Student: One glutamate on this target stands out, because a whole stretch of the nanobody's second loop gathers around it. These are the two sequences.
Target, an acyl carrier protein from Bacteroidota: MDKSQKLDEVMALALSVPLEEINDDLAYQSIPEWDSMSHMVLMTELETAFGISIETDDMLEMNTMPKVREILQKYGVMQTN
Starting nanobody: DVQLVESGGGLVQPGGSLRLSCAASGDFFILFEMGWYRQAPGKQRELVATILVLGTTDYADSVKGRFTISRDNAKNTVYLQMNSLRPEDTAVYYCNAEVLNDGEPPADYWGQGTLVTVSS

In silico complex, binder last:
């Protein structure tokens, strides 16, 4: 399975939104479901799904879909887009 | 832990159909990915189809348009509908699941396999 497809389903599950809400325009606070509380849950769910431990500074930078993919690529769990 | 139990294999003529099922039981948080792999004698195990928890699917080129994967999350069961079967589809079919649990790396589980034979 494509790692980008896996990421999209993790995002949708963690934020409790339909899969179609996951697109390149999705960002922290661009929808009410992505706020400071759900952000921390989302970071934990990403760590679980990809088997990684994300540094706090990186978690703070992961605030848009492109940035989420870019940072996960830094951790070796995402293909180049 | 997690147990996967396949059913639905058997002998079928070319052009026929079979439906495989695989039920998961045990201790798990999320069955994130489920899928079917197959292994013919003397060959490496190959991916047939996968489905993610929200329904995203992927298929091997050799089965596209003939096989359909689906899942019922309430029953923790994945299905493979195999249509227009060919002799080259003959193999042992294995169910696979990727399980996510809090605080642990993702883990893969496998069933024991079910034999599908396509022959005149």
Which glutamate is it, and what surrounds it?

Tutor: It is the target's E9, on a helix. Binder residues V53, L54, G55 and T56, all in CDR2, each hydrogen-bond to it through their backbones, and T56 adds a second hydrogen bond. Around that centre, binder F32 in CDR1 lies against the target's K6, E9, V10 and L13, L52 covers M1, Q5 and E9, and D58 rests on M1. In CDR3, E98 forms a salt bridge with K6 and L100 sits against A49. Binder numbers simply count along the chain shown. Both the structures and the binding outcomes discussed here are computed predictions, not measurements.

Student: Take T56H+E104A. T56 bonds to E9 and also packs against Q5, while E104, in CDR3, only grazes T48. I'm tempted to drop this variant from the panel. Would that mean missing a better predicted binder?

Tutor: No, drop it; predicted binding falls by a large margin. The model no longer settles on a clear placement for the binder, so there are no new contacts to read. Histidine is bulkier than threonine and lacks its hydroxyl, which may be part of the problem, but the pair was changed together and the blame can't be divided. The parent sequence stays as it was.

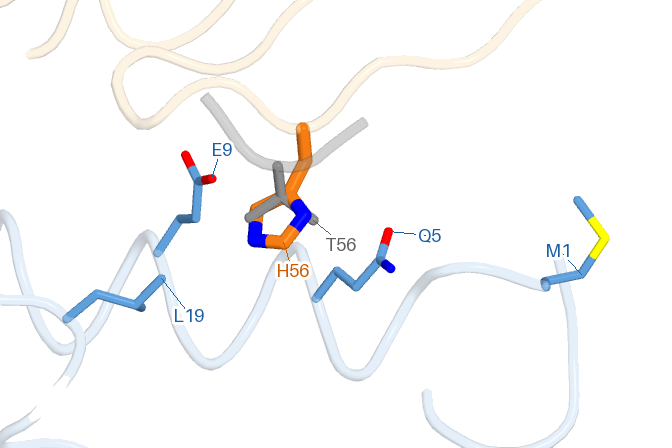
Close-up of T56H, with the old side chain gray, the new one orange and target residues M1, Q5, E9 and L19 blue. Only one of the repeated predictions is pictured each time, with dashes for its possible hydrogen bonds; the description keeps to bonds found in a majority of the models.

Student: Now L54A+G55F, two neighbours in CDR2. L54 packs against E9 and L13, and both residues hydrogen-bond to E9 through their backbones. Following these substitutions, how does the binder compare with the parent sequence in predicted binding?

Tutor: It is predicted to bind far worse. Again the binder has no dependable position on the target. Alanine offers much less oily surface than leucine, and phenylalanine puts a large ring where glycine had no side chain; either could plausibly hurt, and this variant can't say which does. The parent is unchanged.

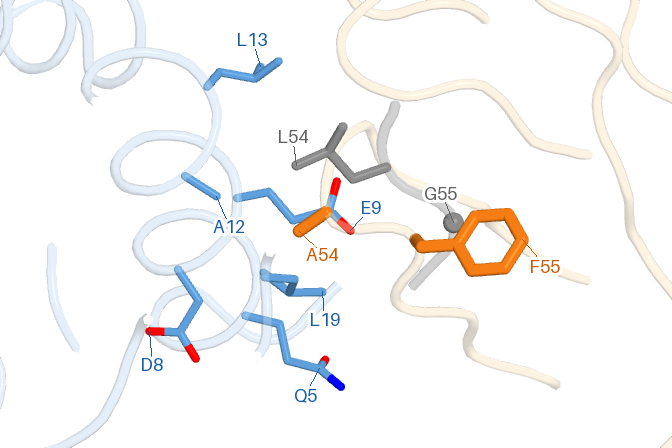
Close-up of L54A and G55F, laid onto the earlier design's pose, with target residues Q5, D8, E9, A12, L13 and L19.

Student: T56S alone is a gentler change at a position we've met. Serine keeps the hydroxyl and loses only a methyl group. Any predicted binding penalty?

Tutor: Yes, a large one. The predicted placement falls apart here too, with T56S as the only change. So the hydroxyl by itself doesn't seem to be enough. My inference is that threonine's methyl matters as well, perhaps through its packing against Q5. T56 stays in the parent.

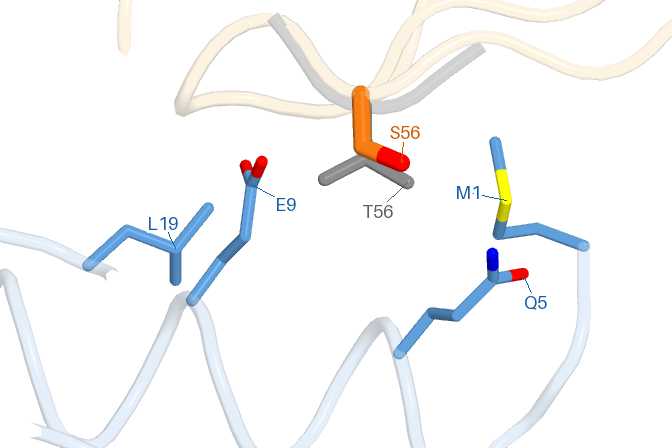
Close-up of T56S, laid onto the earlier design's pose, with target residues M1, Q5, E9 and L19.

Student: Suppose someone swapped in F32Y+T50S. F32 lies against K6, E9, V10 and L13; T50, in CDR2, has only a marginal touch on M1. Would that be an upgrade for predicted binding?

Tutor: No, a marked downgrade, with no reliable placement left to inspect. Tyrosine is phenylalanine plus a hydroxyl, and that polar group may sit poorly beside the oily V10 and L13. T50S came along with it, though, so this variant doesn't isolate the cause. Neither substitution is kept.

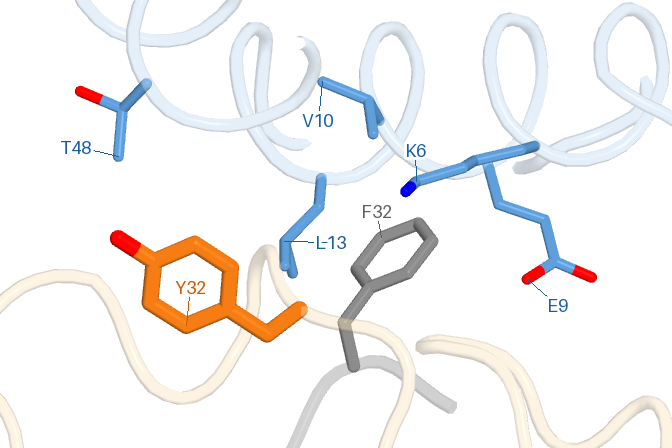
Close-up of F32Y, with target residues K6, E9, V10, L13 and T48.

Student: F32W+L52K changes the same aromatic position, plus L52, which covers M1, Q5 and E9. I'm tempted to leave this variant out. Would I lose a better predicted binder?

Tutor: No, leave it out; predicted binding drops steeply. The model can't place this binder with confidence either. Tryptophan is larger than phenylalanine and may not fit the same space, and lysine gives up some of leucine's oily character. Which of the two costs more remains open. The parent keeps F32 and L52.

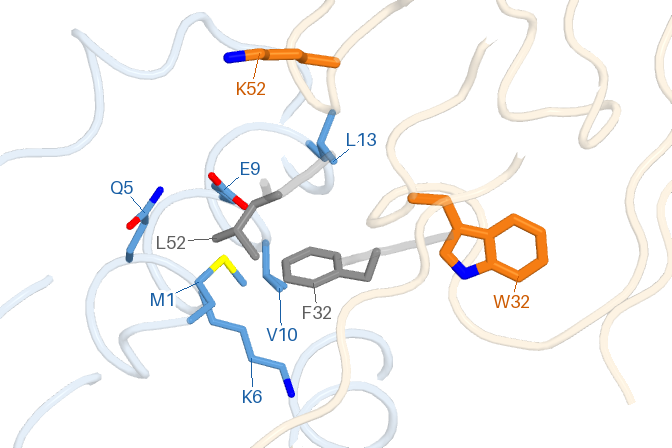
Close-up of F32W and L52K, with target residues M1, Q5, K6, E9, V10 and L13.

Student: Next is E33Q+L100Q. E33, in CDR1, makes only slight contact with M1, and L100 sits against A49. How does this binder compare with the parent in predicted binding?

Tutor: It is predicted to bind about equally well. Q33 now rests more fully on M1, and Q100 still sits against A49. The contacts survive, which fits the level result, although a small gain at one position could be hiding a small loss at the other. With no predicted advantage, the pair isn't carried forward.

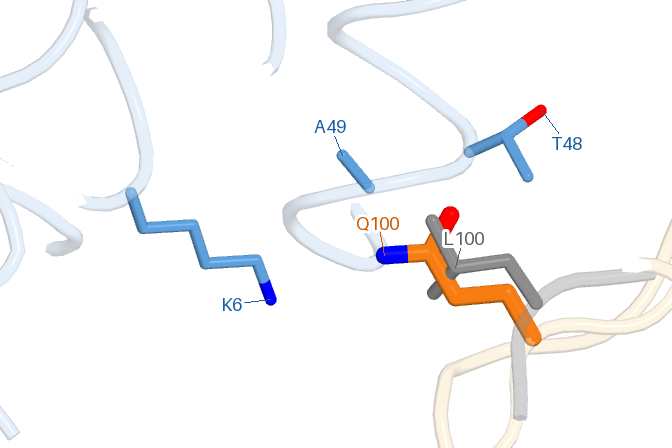
Close-up of L100Q, with target residues K6, T48 and A49.

Student: E33D keeps the negative charge at position 33 but shortens the side chain. Any predicted binding penalty for that one substitution?

Tutor: Yes, a large one, and the predicted placement is lost. Aspartate is one carbon shorter, so it may reach M1 less well. Since E33 only grazed M1 to begin with, that contact hardly accounts for the size of the drop. E33 remains.

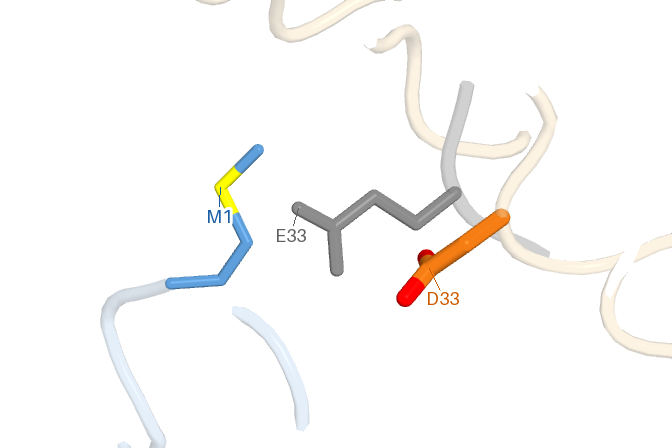
Close-up of E33D, with target residue M1.

Student: Consider V53R. V53 hydrogen-bonds to E9 through its backbone and packs against L13. Would arginine be an upgrade for predicted binding?

Tutor: Yes, an upgrade. R53 keeps the backbone hydrogen bond to E9 and the packing against L13, so the listed contacts don't explain the gain. One possibility is general charge attraction, because arginine is positive and this target is rich in acidic residues. V53R is carried forward, and the parent sequence now has R53.

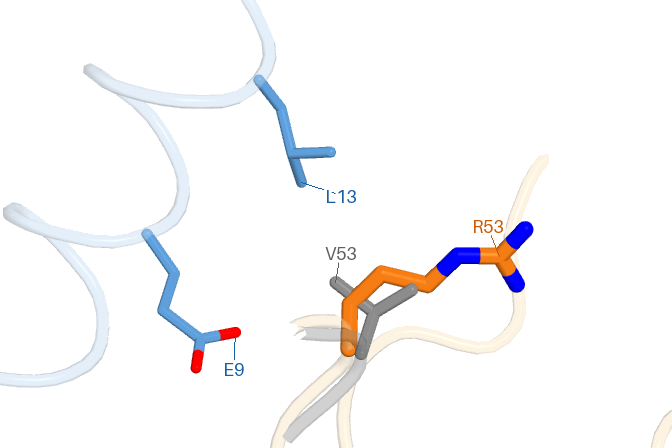
Close-up of V53R, with target residues E9 and L13.

Student: With R53 in the parent, E33D can be asked about again. E33 still touches M1 only slightly. I'm tempted to skip it. Would that miss a better predicted binder?

Tutor: No, skip it; predicted binding again falls sharply, with no trustworthy placement. R53 evidently doesn't make the shorter acid acceptable in the model. The reason is no clearer than before, given how little E33 touches. The parent keeps E33 and R53.

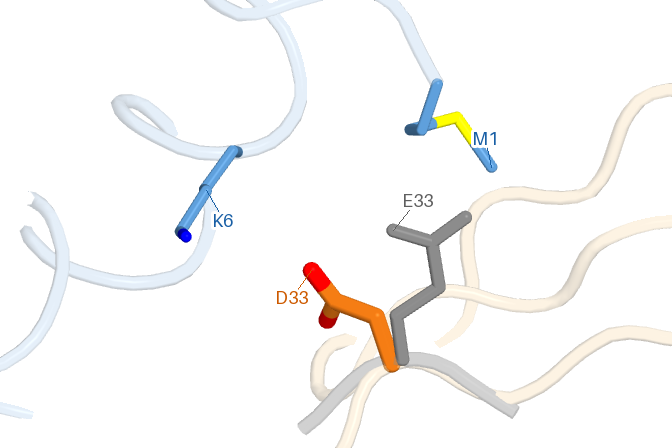
Close-up of E33D in the R53 parent, laid onto the earlier design's pose, with target residues M1 and K6.

Student: F29G+D58N pairs a CDR1 residue that has no steady contact with the target and a CDR2 residue that rests on M1. How does the result compare with the parent in predicted binding?

Tutor: It is predicted to bind better. G29 still has no steady contact, while N58 exchanges the packing on M1 for a hydrogen bond to Q5. Asparagine and glutamine both carry neutral amides, which pair readily, so that bond may contribute. Still, the gain belongs to the pair, as neither substitution was tried alone. Both are carried forward, joining R53.

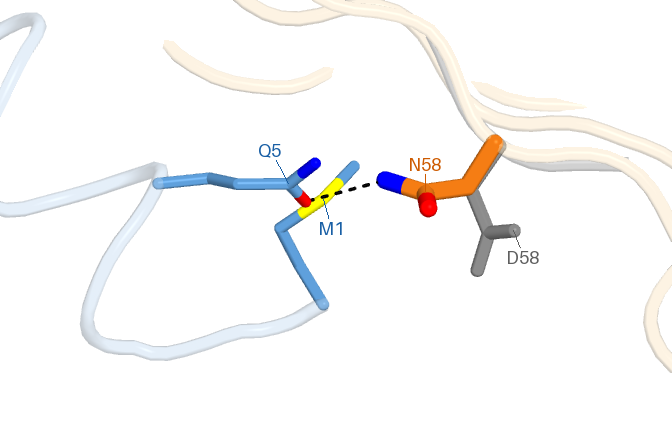
Close-up of D58N, with target residues M1 and Q5.

Student: Now E33D+D102P. In the current parent, E33 packs against M1, and D102, in CDR3, brushes T48. Any predicted binding penalty?

Tutor: None; it's a predicted bonus. D33 keeps the packing on M1, P102 still only brushes T48, and binder P106, itself unchanged, now packs on G51. Proline is rigid and may steady the CDR3 loop, but that is a guess. E33D lost heavily by itself in two earlier parents, so its acceptance here depends on context: D102P, the newer parent, or both. The parent now carries G29, D33, R53, N58 and P102.

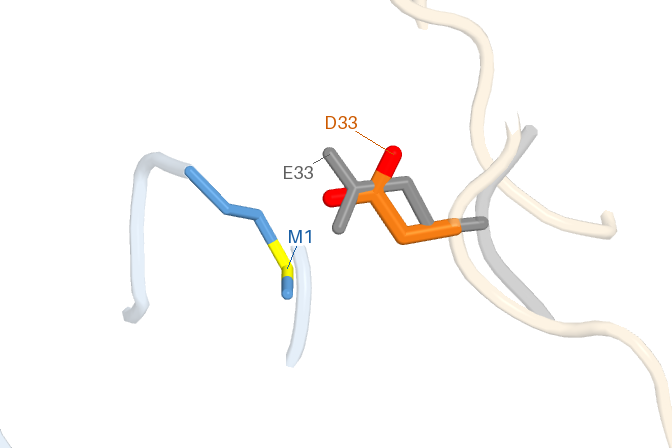
Close-up of E33D in the parent with G29, R53 and N58, with target residue M1.

Student: P102G tests that proline directly. P102 has only its light touch on T48. Would glycine be an upgrade for predicted binding?

Tutor: No, a downgrade, though not a collapse. G102 makes the same light touch on T48, so contact with the target doesn't explain the loss. Glycine is the most flexible residue and proline among the most rigid, so a looser loop is a reasonable inference. P102 stays.

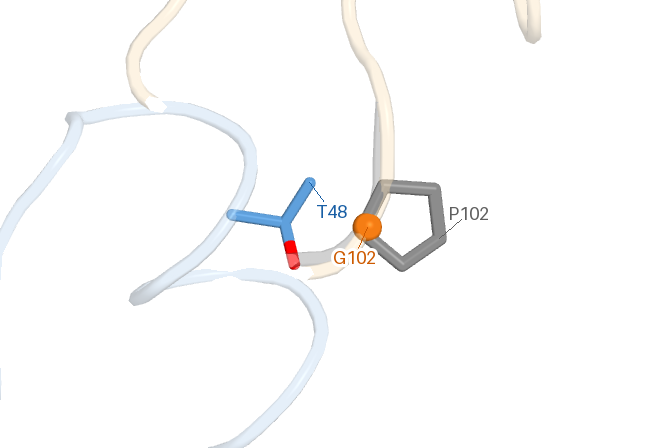
Close-up of P102G, with target residue T48.

Student: F32Y+L54F alters two oily residues. F32 now packs against K6, E9 and V10; L54 packs against E9 and L13 and hydrogen-bonds to E9 through its backbone. I'm tempted to drop this variant. Would I miss a better predicted binder?

Tutor: No, drop it; predicted binding is far worse, and the binder's position becomes uncertain. The added hydroxyl at 32 and the bulkier ring at 54 are both plausible causes, and the pair doesn't separate them. The parent keeps F32 and L54.

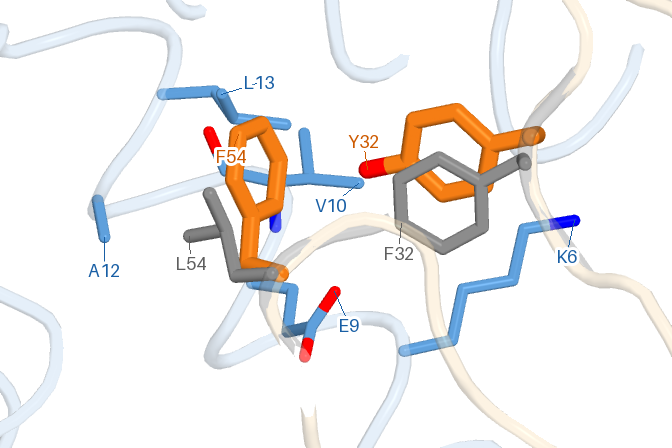
Close-up of F32Y and L54F, laid onto the earlier design's pose, with target residues K6, E9, V10, A12 and L13.

Student: T57I sits just beyond T56 in CDR2, where T57 makes a faint contact with Q5. How does it compare with the parent in predicted binding?

Tutor: It is predicted to bind worse, a plain loss rather than a collapse. I57 has no steady contact with the target. Isoleucine is oily and can't hydrogen-bond through its side chain, so it may suit a spot near polar Q5 less well. T57 is retained.

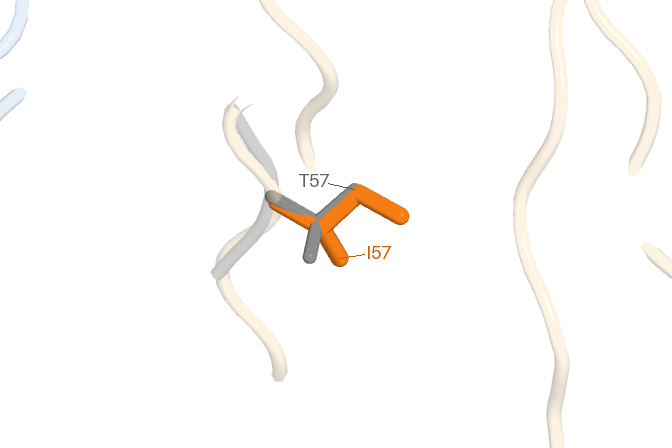
Close-up of T57I, with no target residue near enough to be drawn.

Student: T56S+P106D revisits T56, still bonded to E9 and packed on Q5, and adds P106, which packs against F50 and G51. Any predicted binding penalty?

Tutor: Yes, a heavy one, with no clear placement. T56S alone was already costly in the starting design, so it could account for much of this. Aspartate would also put a charge beside oily F50, but its share can't be measured here. Both original residues stay.

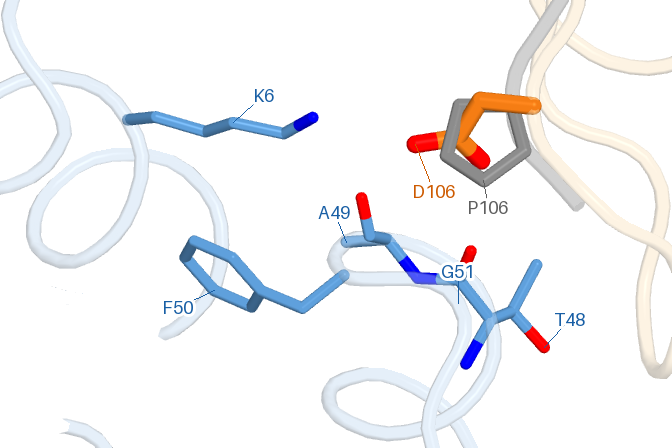
Close-up of P106D, laid onto the earlier design's pose, with target residues K6, T48, A49, F50 and G51.

Student: Suppose someone swapped in D33V+T56H. D33 packs on M1, and T56 has its usual contacts with E9 and Q5. Would that be an upgrade for predicted binding?

Tutor: No, a severe downgrade, and the model finds no settled position. Histidine at 56 has now appeared in two failing pairs, which fits the idea that this spot wants threonine's size and hydroxyl together. Valine's part, which includes losing the acid's charge, is unresolved. The parent is unchanged.

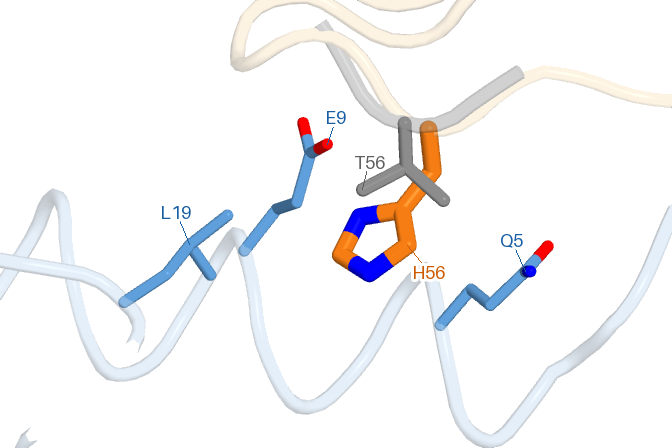
Close-up of T56H in the parent with D33, with target residues Q5, E9 and L19.

Student: E98Y+P106S changes two CDR3 residues: E98, in its salt bridge with K6, and P106, against F50 and G51. I'm tempted to leave it out. Would that cost me a better predicted binder?

Tutor: No, leave it out; predicted binding drops by a large margin and the placement is lost. Tyrosine carries no negative charge to pair with positive K6, which is a likely contributor. P106S may add to the damage, and the two aren't separated. E98 and P106 stay.

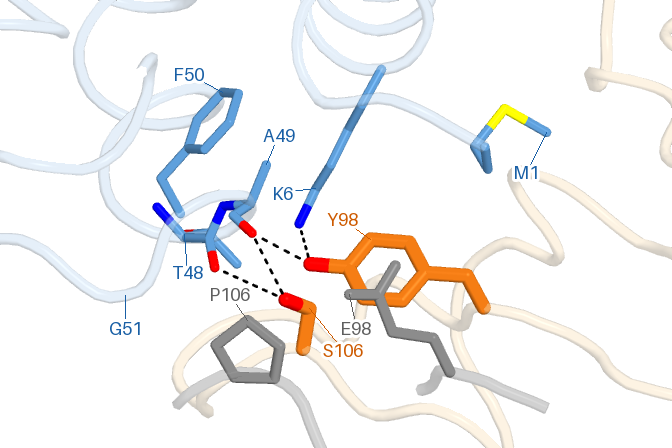
Close-up of P106S and E98Y, with target residues M1, K6, T48, A49, F50 and G51.

Student: F32Y by itself, then, with F32 packed against K6, E9 and V10. How does it compare with the parent in predicted binding?

Tutor: It is predicted to bind far worse, without a dependable placement. This time nothing else changes, so the loss belongs to the tyrosine. The likely reason is its extra hydroxyl, which is poorly suited to a spot where a purely oily ring packs. F32 stays.

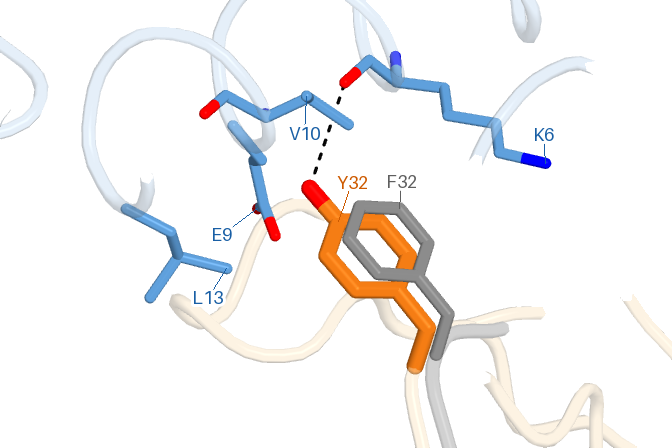
Close-up of F32Y as a single substitution, with target residues K6, E9, V10 and L13.

Student: Which design is the overall best, then?

Tutor: The parent carrying F29G, E33D, V53R, D58N and D102P. It is predicted to bind far better than the starting design, and its modelled interface is confident. Whether it binds in reality is unknown.
Final nanobody: DVQLVESGGGLVQPGGSLRLSCAASGDFGILFDMGWYRQAPGKQRELVATILRLGTTNYADSVKGRFTISRDNAKNTVYLQMNSLRPEDTAVYYCNAEVLNPGEPPADYWGQGTLVTVSS

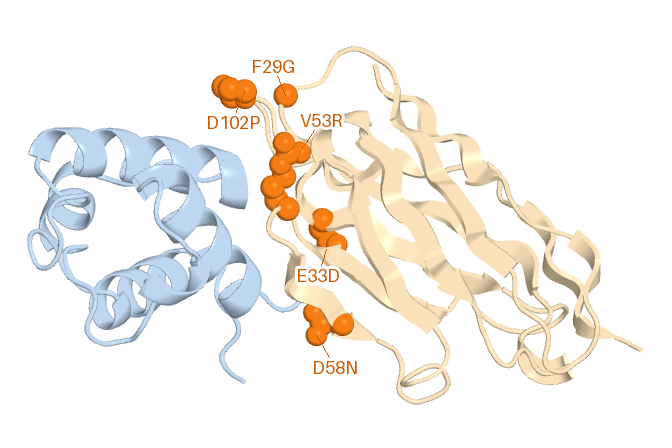
The whole final complex, target pale blue and binder pale orange, with the side chains that differ from the start shown as orange spheres.

Student: What does this target want from a binder?

Tutor: The predictions favor a CDR2 built around the target's E9, with the backbones of R53, L54, G55 and T56 all bonding to it. T56 should stay threonine: serine alone is costly, and histidine fails in both pairs containing it. Position 53 favors a long, positive arginine over valine. L52 and L54 supply oily packing, and G55 has no side chain to get in the way, though their substitutions were only tried in combinations. N58 offers an amide to Q5, with its benefit shared with G29. T57 is better left polar than made oily.

In CDR1, F32 calls for a plain phenylalanine ring; tyrosine alone is enough to lose the predicted placement, and tryptophan failed alongside L52K. D33 suits M1 only in the later context, so it shouldn't be moved alone into the starting design.

In CDR3, keep a negative charge at E98 to face K6, and keep P106 against F50 and G51, both with some doubt because they were never tested singly. P102 is favored over glycine. Position 100 looks more forgiving, since leucine and glutamine both sit against A49, but glutamine was tried only together with E33Q. Above all, avoid disturbing F32 or T56, where even a small change is predicted to cost a great deal.